# Reading a nanobody's interface with a globin

The starting design is a 120-residue nanobody that sits against a globin from Spongiibacter, using all three CDR loops and part of its framework to cover a stretch of helix and loop.

Target sequence: MQSPYEMLGEAGIRHLVDRFYQYMDSEARYAEIRAMHAQDLGPVREYFSQYLISWMGGPPVYMESRGSMCITAAHKPLGIQPRHSQQWLDCFADALSDRDDAEQLKQMLMPPLAAITRMLEAKTAKA

Starting nanobody: EVQLVESGGGLVQPGGSLTLSCAASGSTSSIFLMAWYRQAPGKKRELVAGILDDGTPLYMDSVKGRFTISRDNAKNSVYLQMNSLRAEDTAVYYCAAGSQSGNGYPKEYWGQGTLVTVSS

Modelled complex:
């Protein structure tokens, strides 16, 4: 059974991340989550690429570069709401949609990503 | 079917001010966000500011403190007050709207743009 990393490869994952931020940057329906990011997307593009490479079954580049996989701490200041999660998931689905294997990848990736977004909503709620 | 019409662009000196207006018409009840984007010559279109249907403003870092977005729900209009303008603010400014409508297919609408030139 191929992992998502084996299906996409590092280059495929980096391209997916580029497409993801291209949609976020250009589409008005994603303007709210875009405004939650810094003006320069360069650093977050690299961090998200490393995260996905590791998360999809590739080398542990995210863990090696950060010393631990603490995704909650990276999102703590943001106050993630359900509408943000939905915009984010829709944007990720757009990024997948131009591939021949898009439906298979969506089935593999979207449910666990949705679970992560719900965890972040619960853990980043403002006191 | 939402129509967006921008106005208020023009030529202004550095340090000056302009107010851009965007009037929305048509099926506006499902719009959750209205936003201003801009595109300078040779650059990609970029988000400048937005406003949610509850009035919450959103600003990109490059314009915080200089630009103010506001909304008049009775007129279905959004305004961008641009102060302390700089040469790098020169661009065509586009009004855009994001809709929550539809069964999983978000829609967005764009105006035709209004030119802002900041030149000494």
């Amino acid at each position: 059974m191929q992992s998502p990393y084996e299906m996409l490869g590092e280059a495929g994952i980096r391209h997916l991340v580029d497409r993801f931020y291209q949609y976020m940057d250009s589409e008005a329906r994603y303007a709210e989550i875009r405004a939650m990011h810094a003006q320069d997307l360069g650093p977050v593009r690299e961090y998200f690429s490393q995260y996905l490479i590791s998360w999809m079954g590739g080398p542990p580049v995210y863990m090696e570069s950060r010393g631990s996989m603490c995704i909650t701490a990276a999102h703590k200041p943001l106050g993630i709401q359900p509408r943000h999660s939905q915009q984010w998931l829709d944007c990720f689905a757009d990024a997948l949609s131009d591939r021949d294997d898009a439906e298979q990848l969506k089935q593999m990736l979207m449910p666990p990503l949705a679970a992560i977004t719900r965890m972040l909503e619960a853990k980043t709620a403002k006191a | 079917e939402v129509q967006l019409v921008e106005s208020g662009g023009g030529l202004v000196q550095p340090g000056g001010s302009l107010t851009l207006s965007c009037a929305a018409s048509g099926s506006t009840s499902s719009i959750f966000l209205m936003a201003w984007y801009r595109q300078a010559p040779g650059k990609k279109r970029e988000l400048v500011a937005g406003i949610l249907d509850d009035g919450t403003p959103l600003y990109m870092d490059s314009v915080k403190g200089r630009f103010t977005i506001s909304r008049d729900n009775a007129k279905n209009s959004v305004y961008l007050q641009m102060n302390s303008l700089r040469a790098e603010d020169t661009a065509v400014y586009y009004c855009a709207a994001g809709s929550q409508s539809g069964n999983g297919y978000p829609k967005e609408y764009w105006g035709q743009g209004t030119l802002v030139t900041v030149s000494s």

The structures here are computer predictions, and each outcome is calculated from the modelled interface rather than measured. Numbering runs sequentially along each chain, without an antibody scheme.

The nanobody's CDR3 meets the target's Glu27–Ala28–Arg29 loop, helped by framework Tyr37, which hydrogen-bonds to the loop's backbone. Nanobody leucines 33, 47, 52 and 58 lie along the adjoining helix, while Met60 and Ser62 reach target Gln39. Each mutant is made from the best design so far, called the parent, and compared with it.

## CDR2 and CDR3, from helix to loop

Nanobody Leu52, in CDR2, rests against target Glu32. What does Leu52→Tyr do?

Result: Predicted binding is weaker, and the parent stays. The mutant has no reliable pose, so crowding by the larger ring is only a possible explanation.

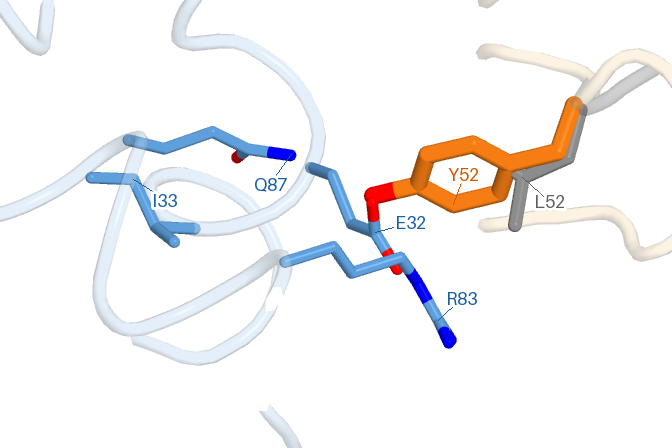
Leu52→Tyr overlaid on the parent's pose near target Glu32, Ile33, Arg83 and Gln87, with the old side chain gray, the new one orange and target residues blue. Dashes in these pictures mark polar contacts in a single prediction; the text goes by what most predictions agree on, which may be fewer bonds.

In CDR3, Pro106 touches target Arg29. How does Pro106→Ala fare?

Result: Predicted binding is stronger, and this mutant becomes the parent. Alanine keeps the Arg29 contact, although nanobody Arg45 loses its hydrogen bond to the backbone of target Ser26. Removing proline's constraint may let CDR3 settle more comfortably.

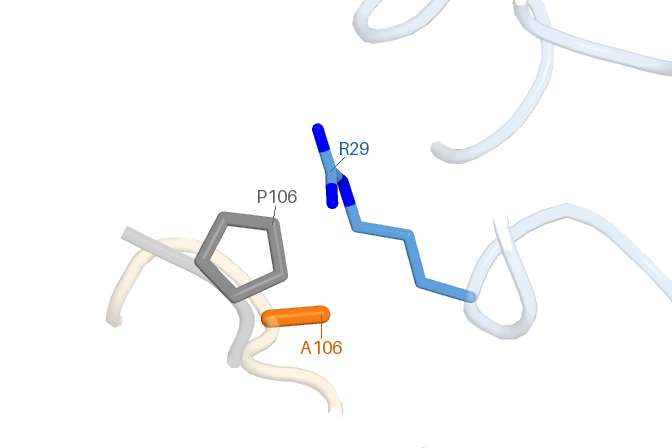
Pro106→Ala beside target Arg29.

CDR2's Leu58 now lies against target Glu32 and Ala35. What follows from Leu58→Tyr?

Result: Binding is predicted to be far weaker, with no dependable placement of the nanobody. The helix surface may suit a compact leucine better than a long, rigid ring.

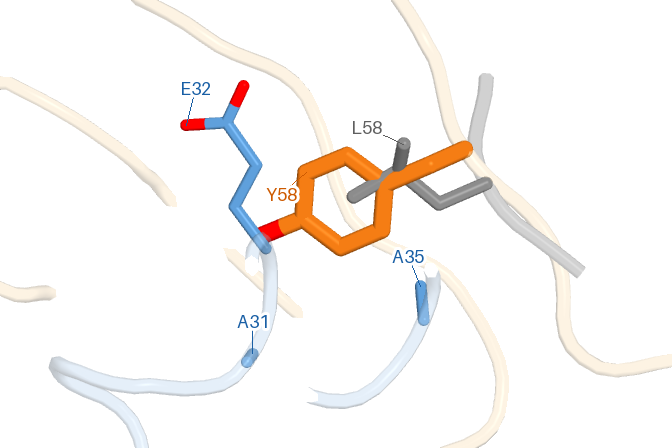
Leu58→Tyr near target Ala31, Glu32 and Ala35.

## The CDRs around target Arg29 and Glu32

CDR1's Leu33 contacts target Ala31 and Glu32, and CDR3's Ala106 contacts target Arg29. Nanobody Glu108 forms a salt bridge with that arginine and hydrogen-bonds to the backbone of target Ala28 and Arg29. What if Leu33→Tyr, Ala106→Tyr and Glu108→Met come together?

Result: The mutant is far weaker in predicted binding, and its pose is uncertain. Methionine cannot reproduce glutamate's polar bonds, but either tyrosine could share the blame.

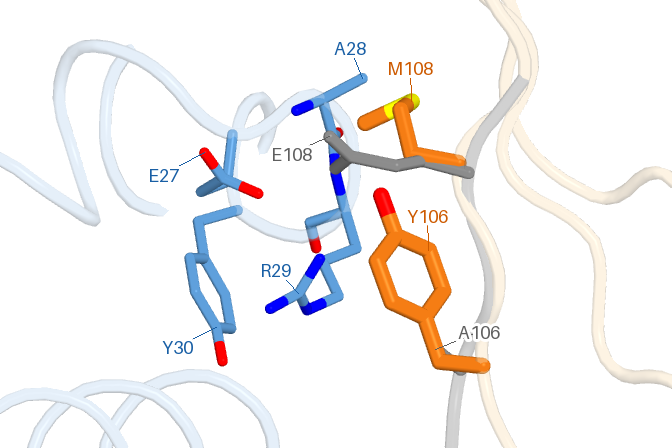
Glu108→Met and Ala106→Tyr overlaid on the parent's pose, with target Glu27 through Tyr30.

Phe32, in CDR1, only grazes target Arg29 and Gln87. What happens with Phe32→Asp?

Result: Predicted binding is about the same, so the parent is kept. Aspartate finds no lasting contact despite the nearby arginine, and nanobody Leu33 loses its packing against target Ala31 and Glu32. The contacts do not explain why this costs so little.

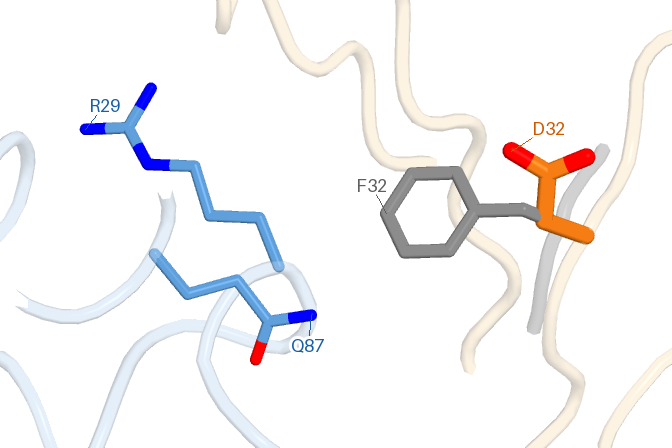
Phe32→Asp near target Arg29 and Gln87.

Like Phe32, nanobody Ala97 makes only glancing contact, in its case with target Ala28, while Glu108 bonds to the target loop. How do Phe32→Tyr, Ala97→Tyr and Glu108→Phe perform together?

Result: Modelled binding is much weaker, and no trustworthy pose emerges. Lost polar bonds at 108 and added bulk at 97 are both plausible causes that this mutant cannot separate.

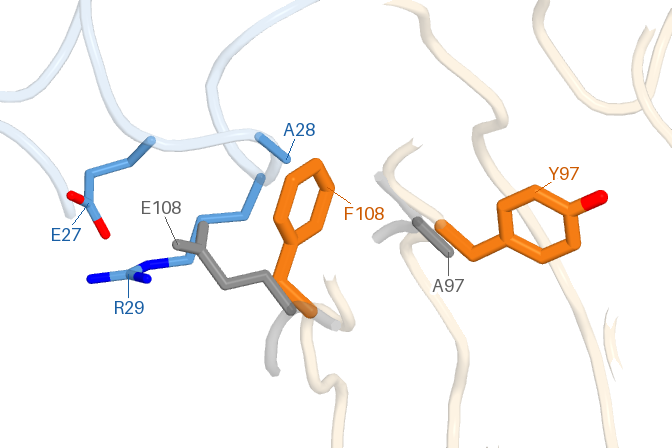
Glu108→Phe and Ala97→Tyr overlaid on the parent's pose, with target Glu27, Ala28 and Arg29.

Nanobody Leu52 and Ala106 touch target Glu32 and Arg29 respectively, whereas CDR3's Tyr105 has no regular partner. What comes of Leu52→Gly, Tyr105→Gly and Ala106→Val?

Result: Predicted binding weakens sharply, leaving the pose unresolved. The glycines may remove packing and loosen the loops, or branched valine may fit poorly.

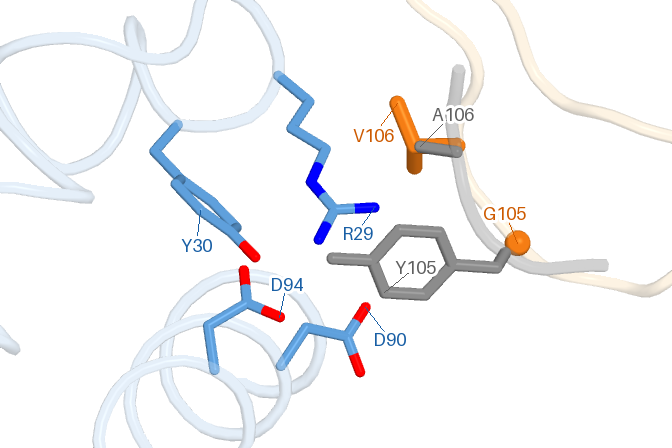
Ala106→Val and Tyr105→Gly near target Arg29, Tyr30, Asp90 and Asp94.

Nanobody Glu108 pairs with target Arg29 but also sits close to the negative charge of target Glu27. What does reversing its charge with Glu108→Lys do?

Result: Far weaker binding is predicted, without a convincing pose. Lysine could in principle attract Glu27, but it probably repels Arg29, and its side chain cannot accept hydrogen bonds from the loop's backbone.

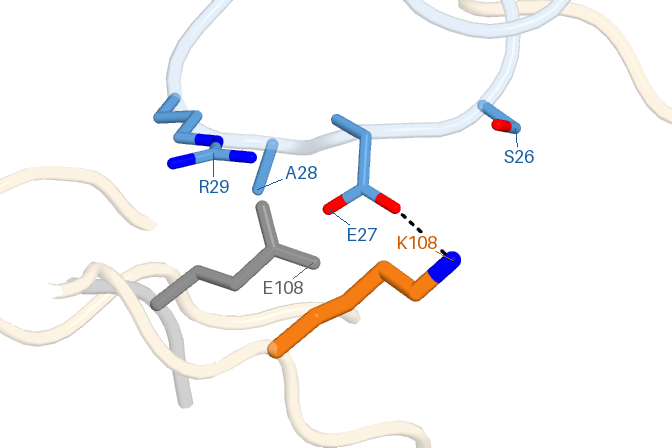
Glu108→Lys beside target Ser26 through Arg29.

Nanobody Leu33 and Leu52 both lean on target Glu32, with Leu33 also reaching Ala31, while Tyr105 makes no consistent contact. What about Leu33→Ser, Leu52→Val and Tyr105→Phe?

Result: This combination gives much weaker predicted binding and cannot be placed reliably. Shortening both leucines may strip packing from the helix, though no swap is tested alone.

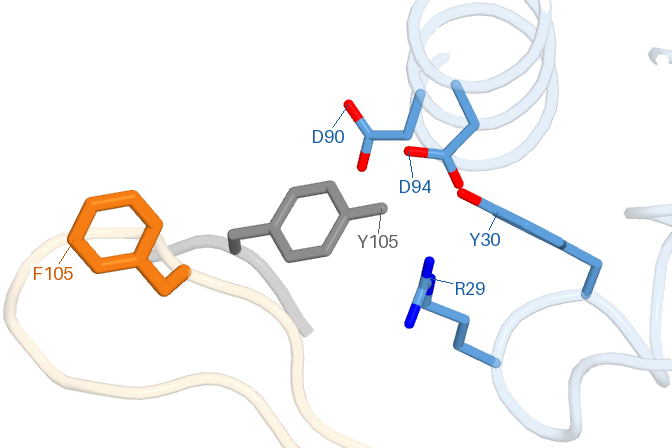
Tyr105→Phe near target Arg29, Tyr30, Asp90 and Asp94.

The parent's Glu108 still holds the target loop through backbone hydrogen bonds and its salt bridge. How does the short, neutral side chain of Glu108→Ser compare?

Result: The prediction is for stronger binding, and Ser108 joins Ala106 in the parent. Serine keeps the backbone bonds to target Ala28 and Arg29, and also hydrogen-bonds to the Glu27 and Arg29 side chains. A compact polar group, free of repulsion from Glu27, seems to more than repay the lost salt bridge.

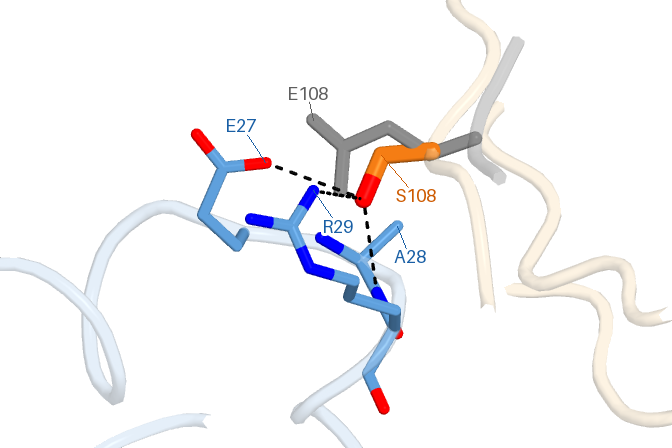
Glu108→Ser beside target Glu27, Ala28 and Arg29.

Nanobody Leu33 and Leu58 together cover target Ala31, Glu32 and Ala35. The nanobody's own Ala35, in CDR1, has no stable target contact. What is the effect of Leu33→Tyr, Ala35→Phe and Leu58→Lys?

Result: Computed binding is far weaker, with no clear pose. Lysine might have paired with target Glu32, but disrupted leucine packing or crowding by the new rings may outweigh any attraction.

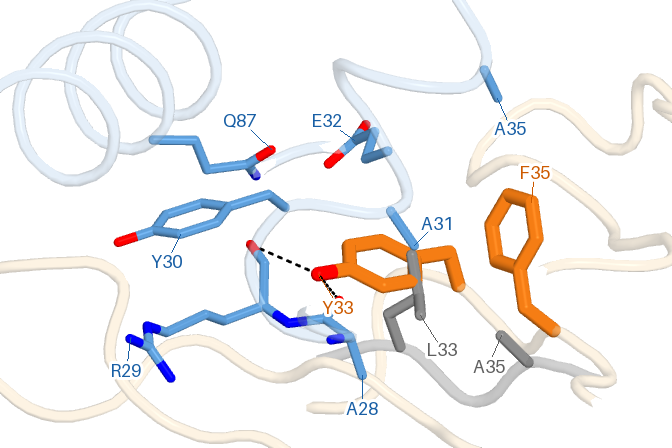
Nanobody swaps Leu33→Tyr and Ala35→Phe near target Ala28 through Glu32, Ala35 and Gln87.

## CDR3 and CDR1 at the target loop

Nanobody Ala106 sits against target Arg29. With Ser108 in place, what does the reversal Ala106→Pro do?

Result: Predicted binding gets weaker, so alanine stays. Proline still touches Arg29, and nanobody Tyr105 even gains a hydrogen bond to target Asp94. Alanine is thus preferred in both backgrounds, perhaps for its backbone freedom, since the contacts do not account for it.

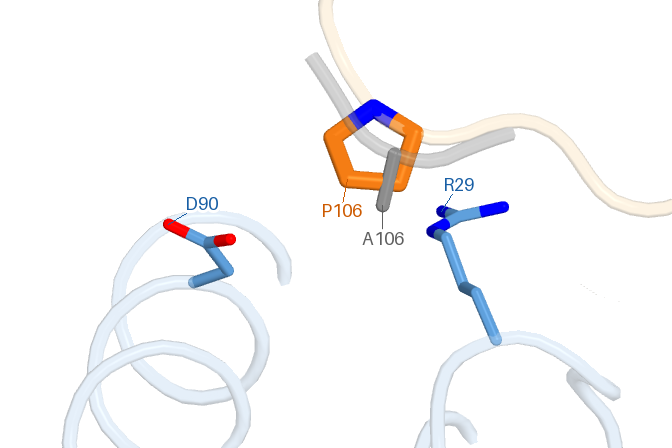
Ala106→Pro near target Arg29 and Asp90.

Ser30 in CDR1 and Ser101 in CDR3 have no persistent target contacts, while Ser108 hydrogen-bonds to the target loop. Where do Ser30→Gly, Ser101→Glu and Ser108→Asp lead?

Result: Predicted binding strengthens, and all three swaps pass into the parent. Asp108 keeps the backbone bonds, packs along the loop and restores the salt bridge to target Arg29, despite nearby Glu27. Gly30 and Glu101 remain without steady partners. Aspartate may combine short reach with useful charge, but the gain belongs to the trio.

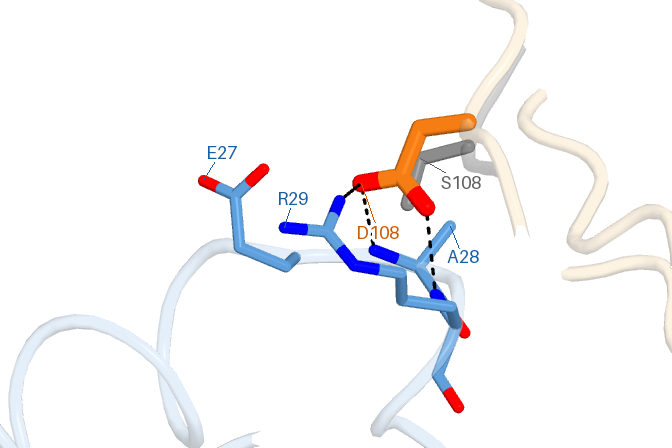
Ser108→Asp beside target Glu27, Ala28 and Arg29.

CDR3's Gly98 just brushes target Ala28 and Arg29. How does Gly98→Lys turn out?

Result: Binding is expected to be far weaker, and the pose is unreliable. A long, positive side chain may lack room here and would sit near the like charge of Arg29.

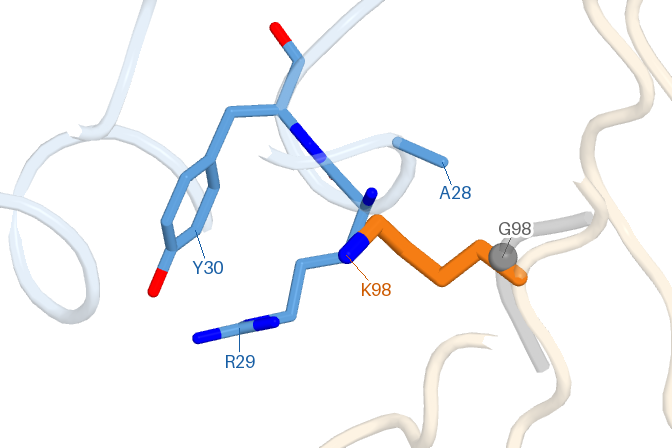
Gly98→Lys overlaid on the parent's pose, with target Ala28, Arg29 and Tyr30.

Nanobody Asp108 both packs against the target loop and makes polar bonds to it. What happens with Asp108→Ile?

Result: Predicted binding becomes much weaker, with no well-defined pose. Isoleucine offers packing but no side-chain hydrogen bonds, which suggests that this position depends on them.

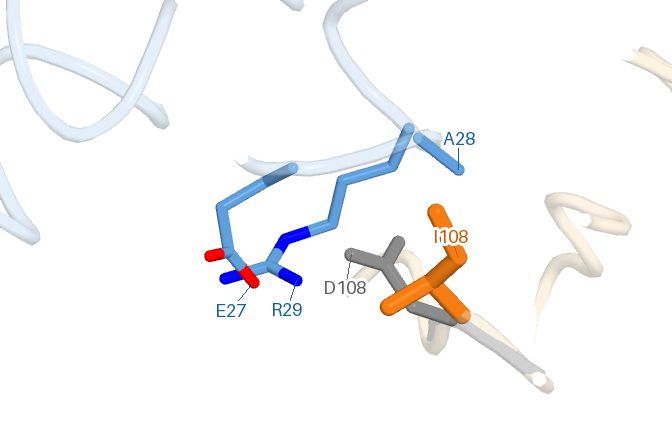
Asp108→Ile overlaid on the parent's pose, with target Glu27, Ala28 and Arg29.

In this parent, CDR1's Phe32 rests on target Arg29. What does adding a hydroxyl through Phe32→Tyr do?

Result: Predicted binding is essentially unchanged, and phenylalanine stays. Tyrosine hydrogen-bonds to the Arg29 backbone, which may merely offset the cost of taking its hydroxyl out of water.

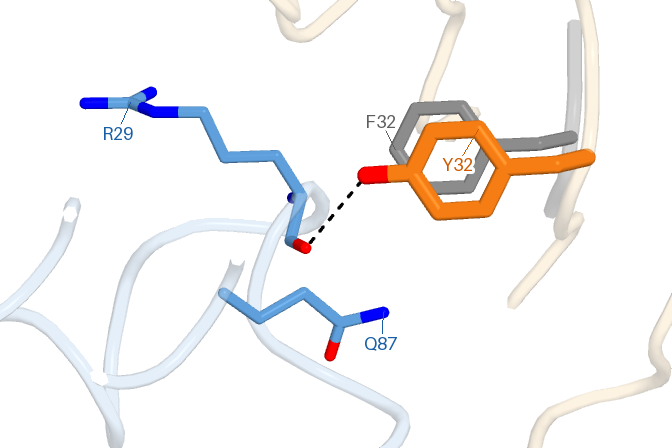
Phe32→Tyr near target Arg29 and Gln87.

## The whole interface

The best design carries Ser30→Gly, Ser101→Glu, Pro106→Ala and Glu108→Asp relative to the start. Its predicted binding is far stronger, and its interface is modelled with confidence.

Final nanobody: EVQLVESGGGLVQPGGSLTLSCAASGSTSGIFLMAWYRQAPGKKRELVAGILDDGTPLYMDSVKGRFTISRDNAKNSVYLQMNSLRAEDTAVYYCAAGSQEGNGYAKDYWGQGTLVTVSS

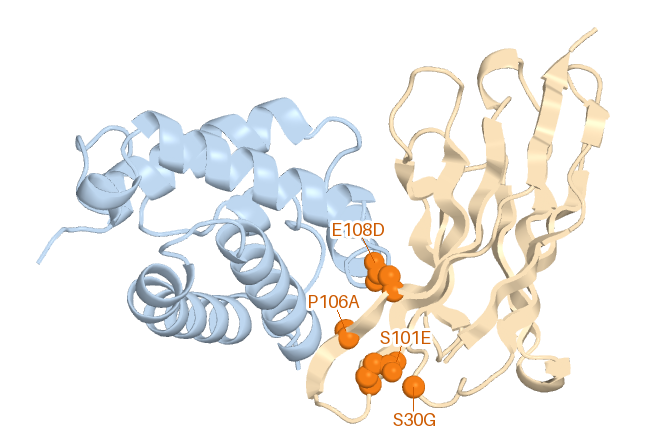
The final complex, with the target pale blue, the nanobody pale orange and side chains that differ from the start as orange spheres.

At the target's Glu27–Arg29 loop, the predictions favor a short hydrogen-bond acceptor at nanobody position 108: serine, or the best design's aspartate. They also prefer alanine to proline at 106 and glycine to lysine at 98. Position 32 is more forgiving, accepting aspartate or tyrosine.

Along the target's Ala31–Ala35 helix, the favored designs keep nanobody leucines at 33, 52 and 58, with single-swap evidence for the latter two. Framework Tyr37, Leu47 and residues 60–62 complete the interface, though alternatives there are untested. The predictions argue against lysine or a hydrophobic side chain at 108, lysine at 98, and tyrosine at 52 or 58. They favor compact polar contacts at the loop and leucine packing along the helix.